The target was a bacterial DUF2249 domain-containing protein.

Target sequence: MNKEKFDVAGATVDFYRYNQDGYTIYEFDTSKSGPPEPMVNAMAGLQLLDKDSKLSMINHKAPGGLFPKVEQEFDYEINQLDDGRVQVLFSKKVGSANTTDFSANSCGG

Starting minibinder sequence: NEVELSWDEYEEIFLELADDWMNNLREVRKKGGVSDPRTRKLFKEITKKFLKRYEKKVKEYKKKKKKKLLNQ

A model of the two together, with the target as the first chain:
């Protein structure tokens, strides 16, 4: 697997780019960094995504507060690594519902 | 004098400021692709401004927390 350093505007750590399963993967590791770097680099990386790419975020903790702010545009899965770190794999939503209009707030019509 | 914030406190400060920053990135992204030099320059500038606001807010939070501890 050929991981190549990839320059990301607004990032504070190095990103790496490689191909896997037909996707371009952009990966960064903030597990040795404190706030705000994990979330800053996640947001910078999310700007790169289209339907053919994914963002791999390696950190010591999943950024739980970030997910509600981006879940309308992106899906994510959280993987626990054997060394105690976390990987969050983001992908851009394709053909999914943009909103959850089934909420009770629509009762007035 | 050794006031430290928890991860949750740092995250709260970040999220308080994040919406404006995220919207600015999205607006710039609409004008050009991620490889466009103008887009890249604006991303860097907008993120740098955000980080300055974040660091200032962190300092304010630490001062308030320290002041509360001293008043106990």
């Amino acid at each position: 697997m050929n991981k190549e350093k990839f320059d990301v505007a607004g990032a504070t750590v190095d990103f790496y780019r490689y191909n896997q399963d037909g996707y371009t993967i952009y990966e960064f590791d903030t597990s040795k960094s404190g706030p705000p770097e994990p979330m800053v680099n996640a947001m910078a990386g999310l700007q790169l995504l289209d339907k053919d790419s994914k963002l791999s975020m390696i950190n010591h903790k999943a950024p739980g507060g970030l997910f509600p702010k981006v879940e309308q545009e992106f899906d994510y899965e959280i993987n626990q690594l054997d060394d105690g770190r976390v990987q969050v794999l983001f992908s851009k939503k394709v053909g999914s519902a943009n909103t959850t209009d089934f909420s009770a707030n629509s009762c007035g019509g | 004098n050794e006031v430290e914030l928890s991860w949750d406190e740092y995250e709260e400060i970040f999220l308080e400021l994040a919406d404006d920053w995220m919207n600015n990135l999205r607006e710039v992204r609409k004008k050009g692709g991620v490889s466009d030099p103008r887009t890249r320059k604006l991303f860097k500038e907008i993120t740098k401004k955000f980080l300055k606001r974040y660091e200032k807010k962190v300092k304010e939070y630490k001062k308030k927390k320290k002041k509360k501890l001293l008043n106990q």

All structures and effects on binding were computed rather than measured, and reflect a model's judgment of each predicted interface.

## Candidate 1: L51F

Taken alone, L51F was predicted to bind less tightly than the parent sequence, here the starting design. In the binder's second helix, L51 only grazed target residues T12, P36 and V40. Phenylalanine packed against them, but binder M22 lost contact with target K69, suggesting that filling this space disturbed the fit elsewhere.

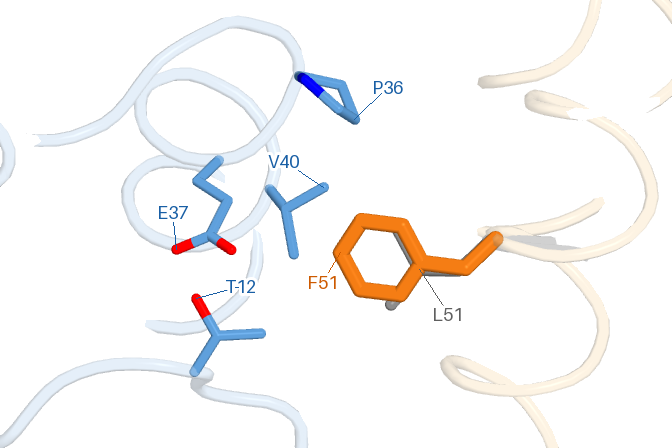
L51F beside target T12, P36, E37 and V40, with the old side chain gray, the new one orange and target residues blue. Only one of the repeated predictions is pictured each time, with dashes for its possible hydrogen bonds; the text follows the consensus of the predictions, so the two can differ.

## Candidate 2: W7L

For W7L, the model indicated essentially unaltered binding, and the mutation was not kept. In the binder's first helix, tryptophan lay against target P35, P38, H60 and K61, whereas leucine reached only P35. Binder D8 also lost its salt bridge to K61. The contacts did not explain why these losses were tolerated.

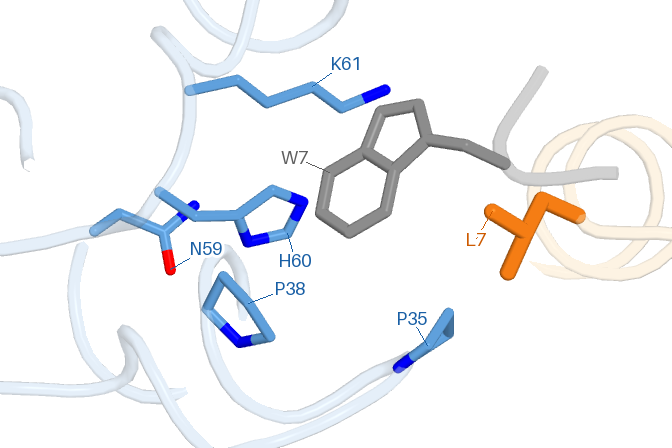
W7L near target P35, P38, H60 and K61.

## Candidate 3: D8Q and V34W

With D8Q and V34W on the binder, predicted affinity fell below that of the parent sequence. Neutral glutamine gave up the salt bridge to target K61. In the binder's loop, tryptophan extended valine's contact with target L48 to A9 and Q47, while binder R40 lost its salt bridge to target D7. The polar losses may have outweighed the added packing.

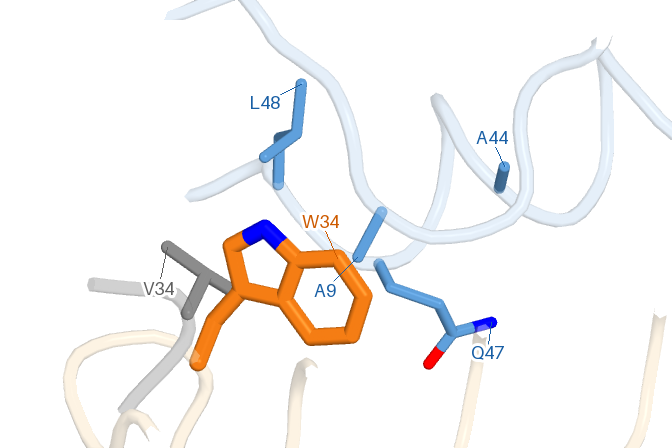
V34W beside target A9, Q47 and L48.

## Candidate 4: F43G

F43G seemed inconsequential for modelled binding and was not retained. The second-helix phenylalanine had rested on target A9 and Q47, while glycine scarcely reached A9 and G10. The ring appeared dispensable, perhaps because new contacts compensated, such as binder L25 with target G10.

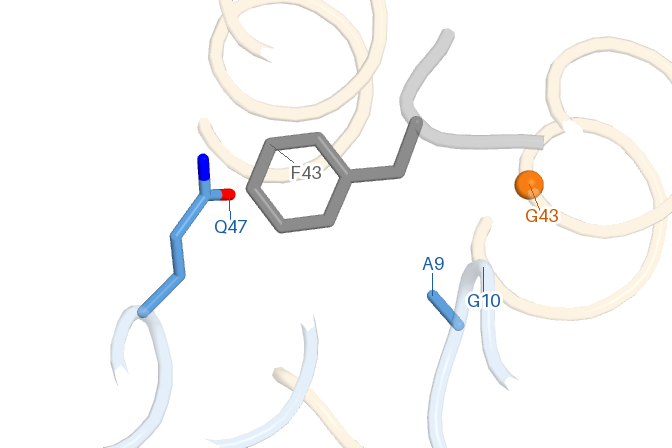
F43G near target A9, G10 and Q47.

## Candidate 5: L15F

On its own, L15F was expected to loosen binding. The first-helix leucine touched target G65 and K69, and phenylalanine added M39 and L66. The cost may have arisen elsewhere, since binder D8, M22 and F43 lost their respective contacts with target K61, K69 and Q47.

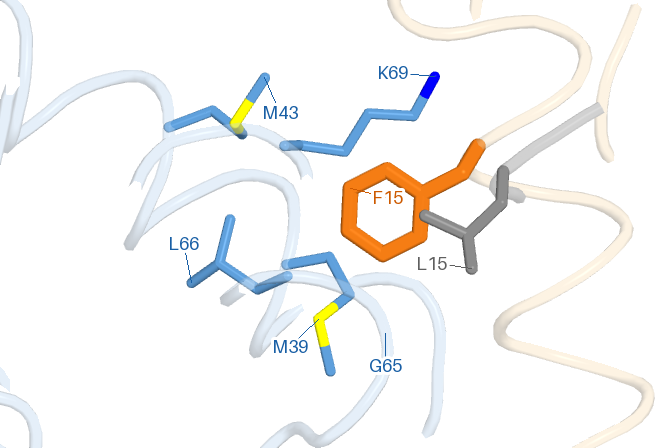
L15F among target M39, G65, L66 and K69.

## Candidate 6: R29N, F43Y and F50L

The model indicated impaired binding for R29N, F43Y and F50L together. The shorter asparagine lost arginine's hydrogen bond to the backbone of target Q47. Tyrosine preserved the packing on target A9 and Q47, and leucine gave up a marginal contact with target V40. No single mutation could be blamed.

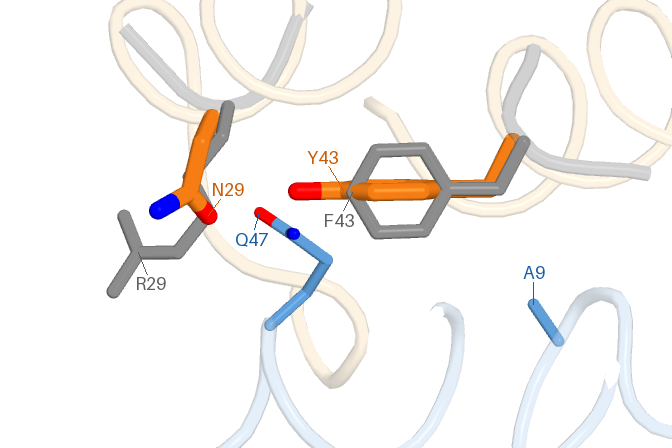
F43Y and R29N beside target A9 and Q47.

## Candidate 7: L15W

With L15W, computed affinity roughly matched that of the parent sequence, which stayed unchanged. Like phenylalanine, tryptophan added target M39 and L66 to leucine's contacts. This time binder D8 kept its salt bridge, and binder E11 gained a hydrogen bond to the backbone of target G64. Bulk alone therefore seemed an unlikely reason for the L15F penalty.

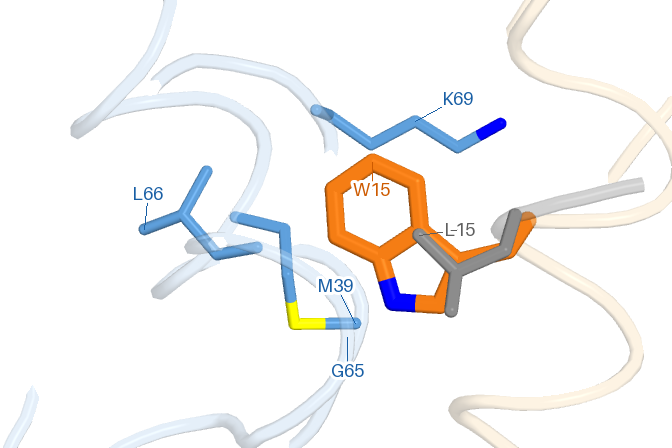
L15W among target M39, G65, L66 and K69.

## Candidate 8: W21Y, K44R and Y54F

Together, W21Y, K44R and Y54F appeared favorable to predicted binding, and this candidate became the parent sequence. Tyrosine in the first helix kept tryptophan's contacts with target V40 and M43. In the second helix, arginine stayed on target A9, while phenylalanine added target P35 to the existing P36 contact. Proline rings pair well with aromatic faces, which may have helped, although no mutation was tested separately.

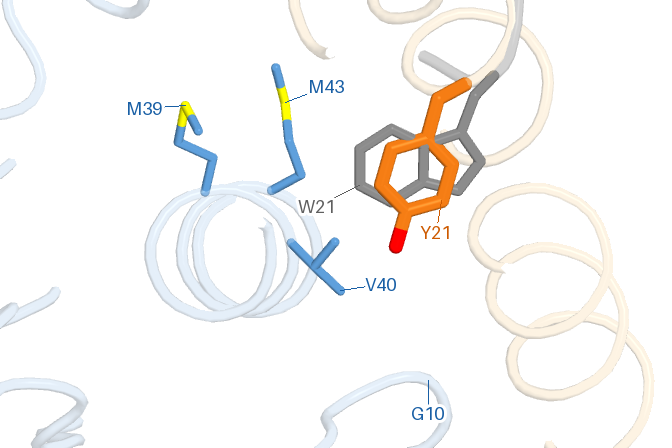
W21Y near target G10, M39, V40 and M43.

## Candidate 9: W7M, E11Y and A18Y

Taken together, W7M, E11Y and A18Y were predicted to weaken binding greatly. Of tryptophan's partners, methionine retained only target P35. Binder Y11 packed on target M39, P63 and G65 but lacked glutamate's hydrogen bonds to the G64 and G65 backbone. Binder Y18 pressed on target M43 and K69, where alanine had made little contact. The new rings may have crowded the first helix as it lost polar anchoring.

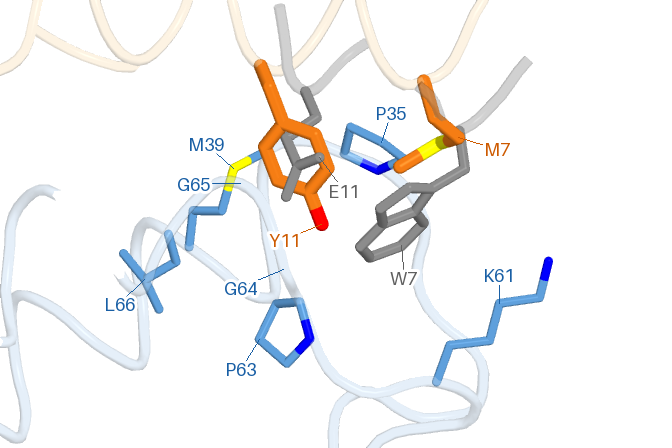
E11Y and W7M near target P35, M39, P63, G64 and G65.

## Candidate 10: W7Y and Y10R

For W7Y with Y10R, the model indicated improved binding, and both were carried forward. Binder Y7 kept target P35 and K61 but exchanged P38 and P63 for G34 and H60. One helical turn along, R10 preserved the packing on P35 and added a hydrogen bond to its backbone. Arginine's long, flexible side chain suits that double role and plausibly contributed.

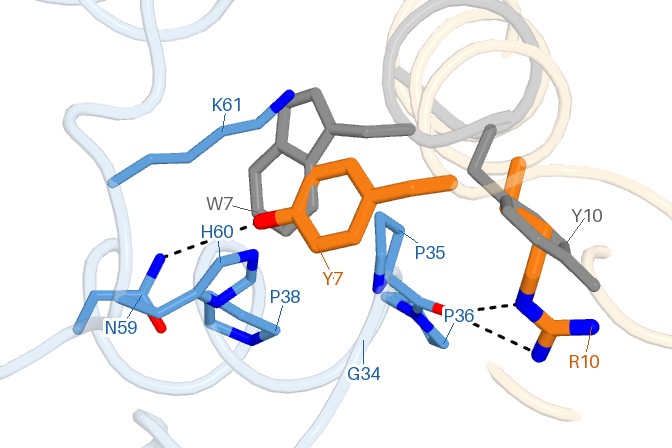
W7Y and Y10R beside target G34, P35, H60 and K61.

## Candidate 11: Y7W

With the reversion Y7W, predicted affinity rose, giving a new parent sequence. Tryptophan held tyrosine's contacts with target G34, P35, H60 and K61 and recovered P38 and P63, probably because its larger ring covered the patch better. This implied that Y10R had driven the preceding gain.

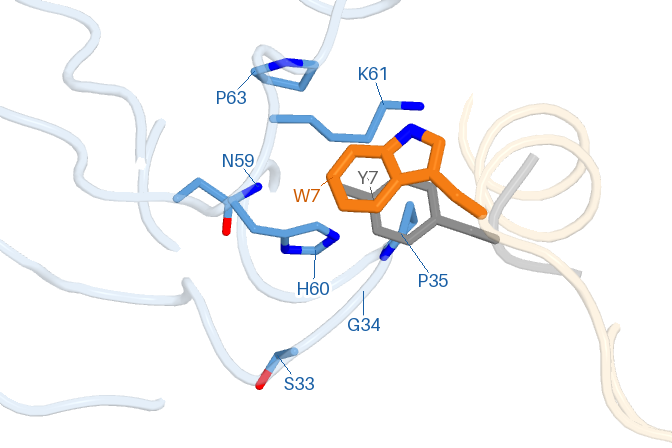
Y7W among target G34, P35, H60, K61 and P63.

## Candidate 12: R10F

Placed in this parent sequence, R10F appeared strongly unfavorable to computed binding. Phenylalanine still packed on target P35 but could not donate a hydrogen bond to its backbone. Binder W7 and F50 also lost target G34 and P36, respectively. A nonpolar ring seemed a poor substitute for arginine's reach and polarity.

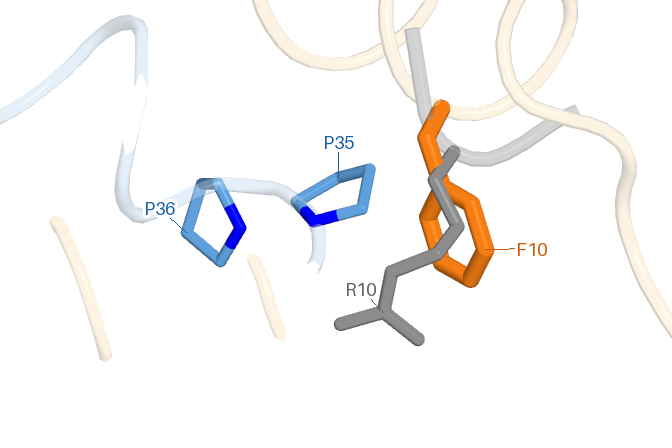
R10F beside target P35 and P36.

## Candidate 13: E11D, L15F and R29T

As a group, E11D, L15F and R29T were expected to weaken binding. The shorter aspartate traded target M39 and the G65 backbone hydrogen bond for P35 and a salt bridge with K61, while binder W7 lost target P38, K61 and P63. Phenylalanine, unfavorable earlier by itself, added target M39 and K69. Threonine removed a positive charge near target K92, but any relief was apparently insufficient.

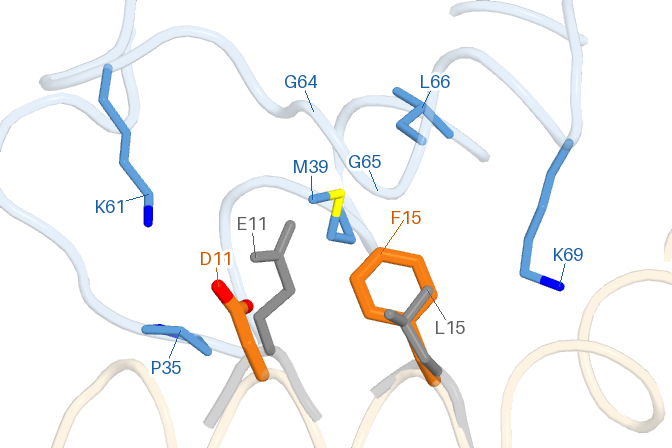
E11D and L15F near target P35, M39, K61, G65 and K69.

## Candidate 14: F54V

The model showed little change in binding for F54V, and phenylalanine stayed. Valine kept target P36 but lost P35. Binder R10 and T47 also lost their hydrogen bonds to the target backbone, which suggested that the missing bond alone did not explain the large R10F penalty.

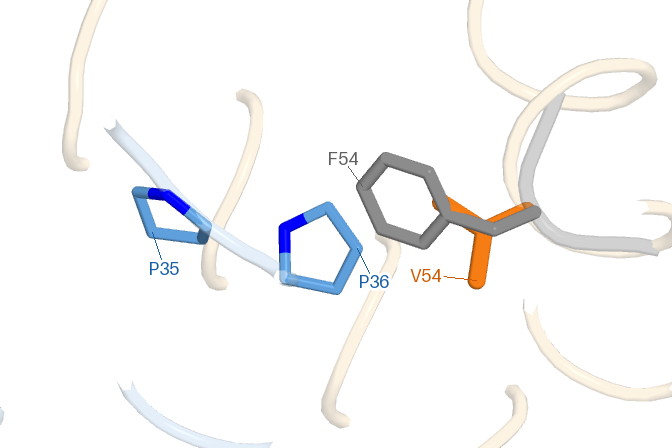
F54V beside target P35 and P36.

## Candidate 15: T47Y

With T47Y in the second helix, modelled affinity decreased. Threonine had both packed on target G10 and hydrogen-bonded to its backbone, whereas tyrosine lay on target T12 and V40. Binder R44 also lost target A9. Glycine leaves the backbone accessible, and a small polar partner probably suited that close approach better.

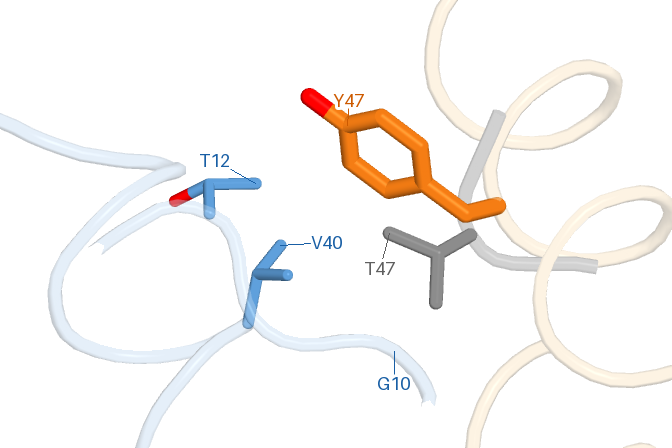
T47Y near target G10, T12 and V40.

## Candidate 16: F43W

F43W seemed detrimental to predicted binding. Tryptophan met target A9 and Q47 just as phenylalanine had, so the contacts offered no clear explanation. Given the earlier tolerance of glycine, this position appeared to gain little from bulk.

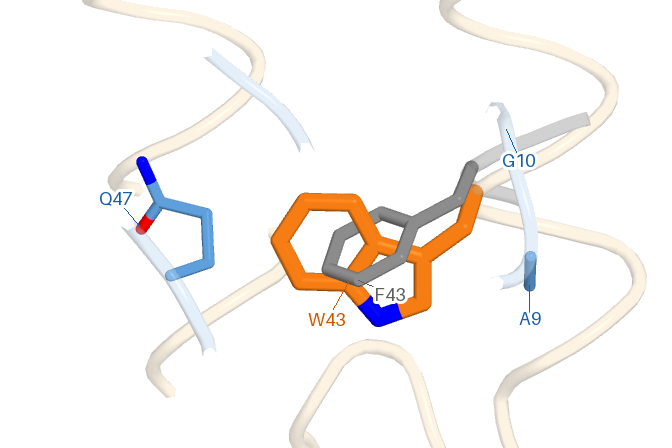
F43W near target A9, G10 and Q47.

## Candidate 17: E11L, M22W and L51V

The candidate combining E11L, M22W and L51V was predicted to bind about as tightly as the parent sequence and was not adopted. Leucine kept target M39 but lost the hydrogen bond to the G65 backbone. Tryptophan, in the first helix, retained target M43 and exchanged K69 for the hydrophobic L46, V70 and F74. Valine made no lasting contact. Gains and losses may have cancelled.

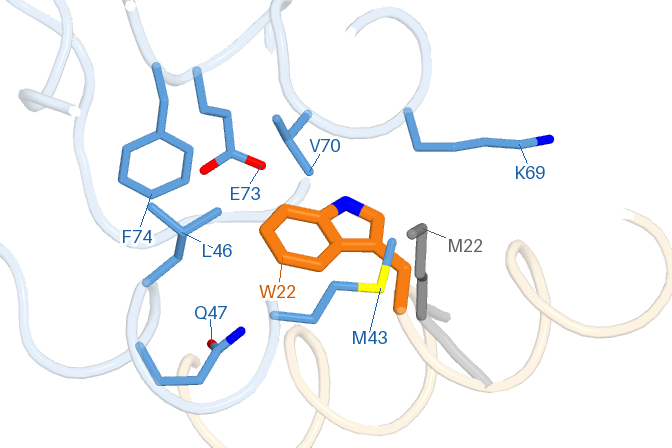
M22W among target M43, L46, K69, V70 and F74.

## The resulting design

The best design was candidate 11, which differed from the start by Y10R, W21Y, K44R and Y54F and was predicted to bind far better, with a confidently modelled interface.

Final sequence: NEVELSWDEREEIFLELADDYMNNLREVRKKGGVSDPRTRKLFREITKKFLKRFEKKVKEYKKKKKKKLLNQ

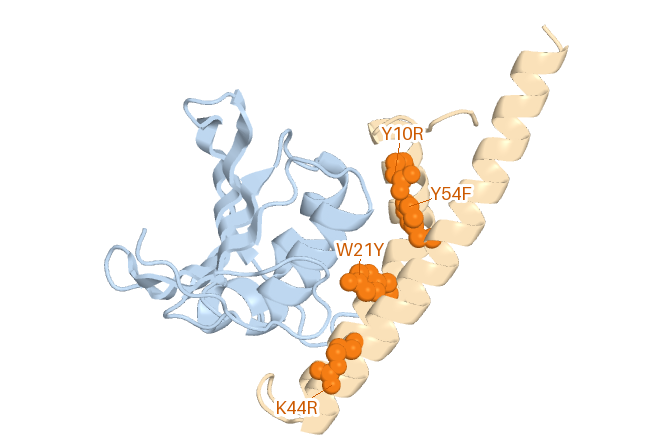
The final complex, with the target pale blue, the binder pale orange and the side chains that differ from the start as orange spheres.

The predictions most clearly favored tryptophan at binder position 7 and arginine at 10, both on the proline-rich patch around target P35. Further along the first helix, the preferred design had E11 hydrogen-bonded to the target backbone, hydrophobic or aromatic side chains at 14, 21, 22 and 25 over target M39 and M43, and salt bridges from D19 and R26 to target K69 and E73. In the second helix, it paired R40 with target D7, set a small polar T47 against target G10, and placed nonpolar residues at 50 and 54 on target P36.

The predictions disfavored phenylalanine at binder positions 10, 15 and 51, tryptophan at 43 and tyrosine at 47. Extra packing was an unreliable guide to predicted affinity, particularly when it displaced existing contacts.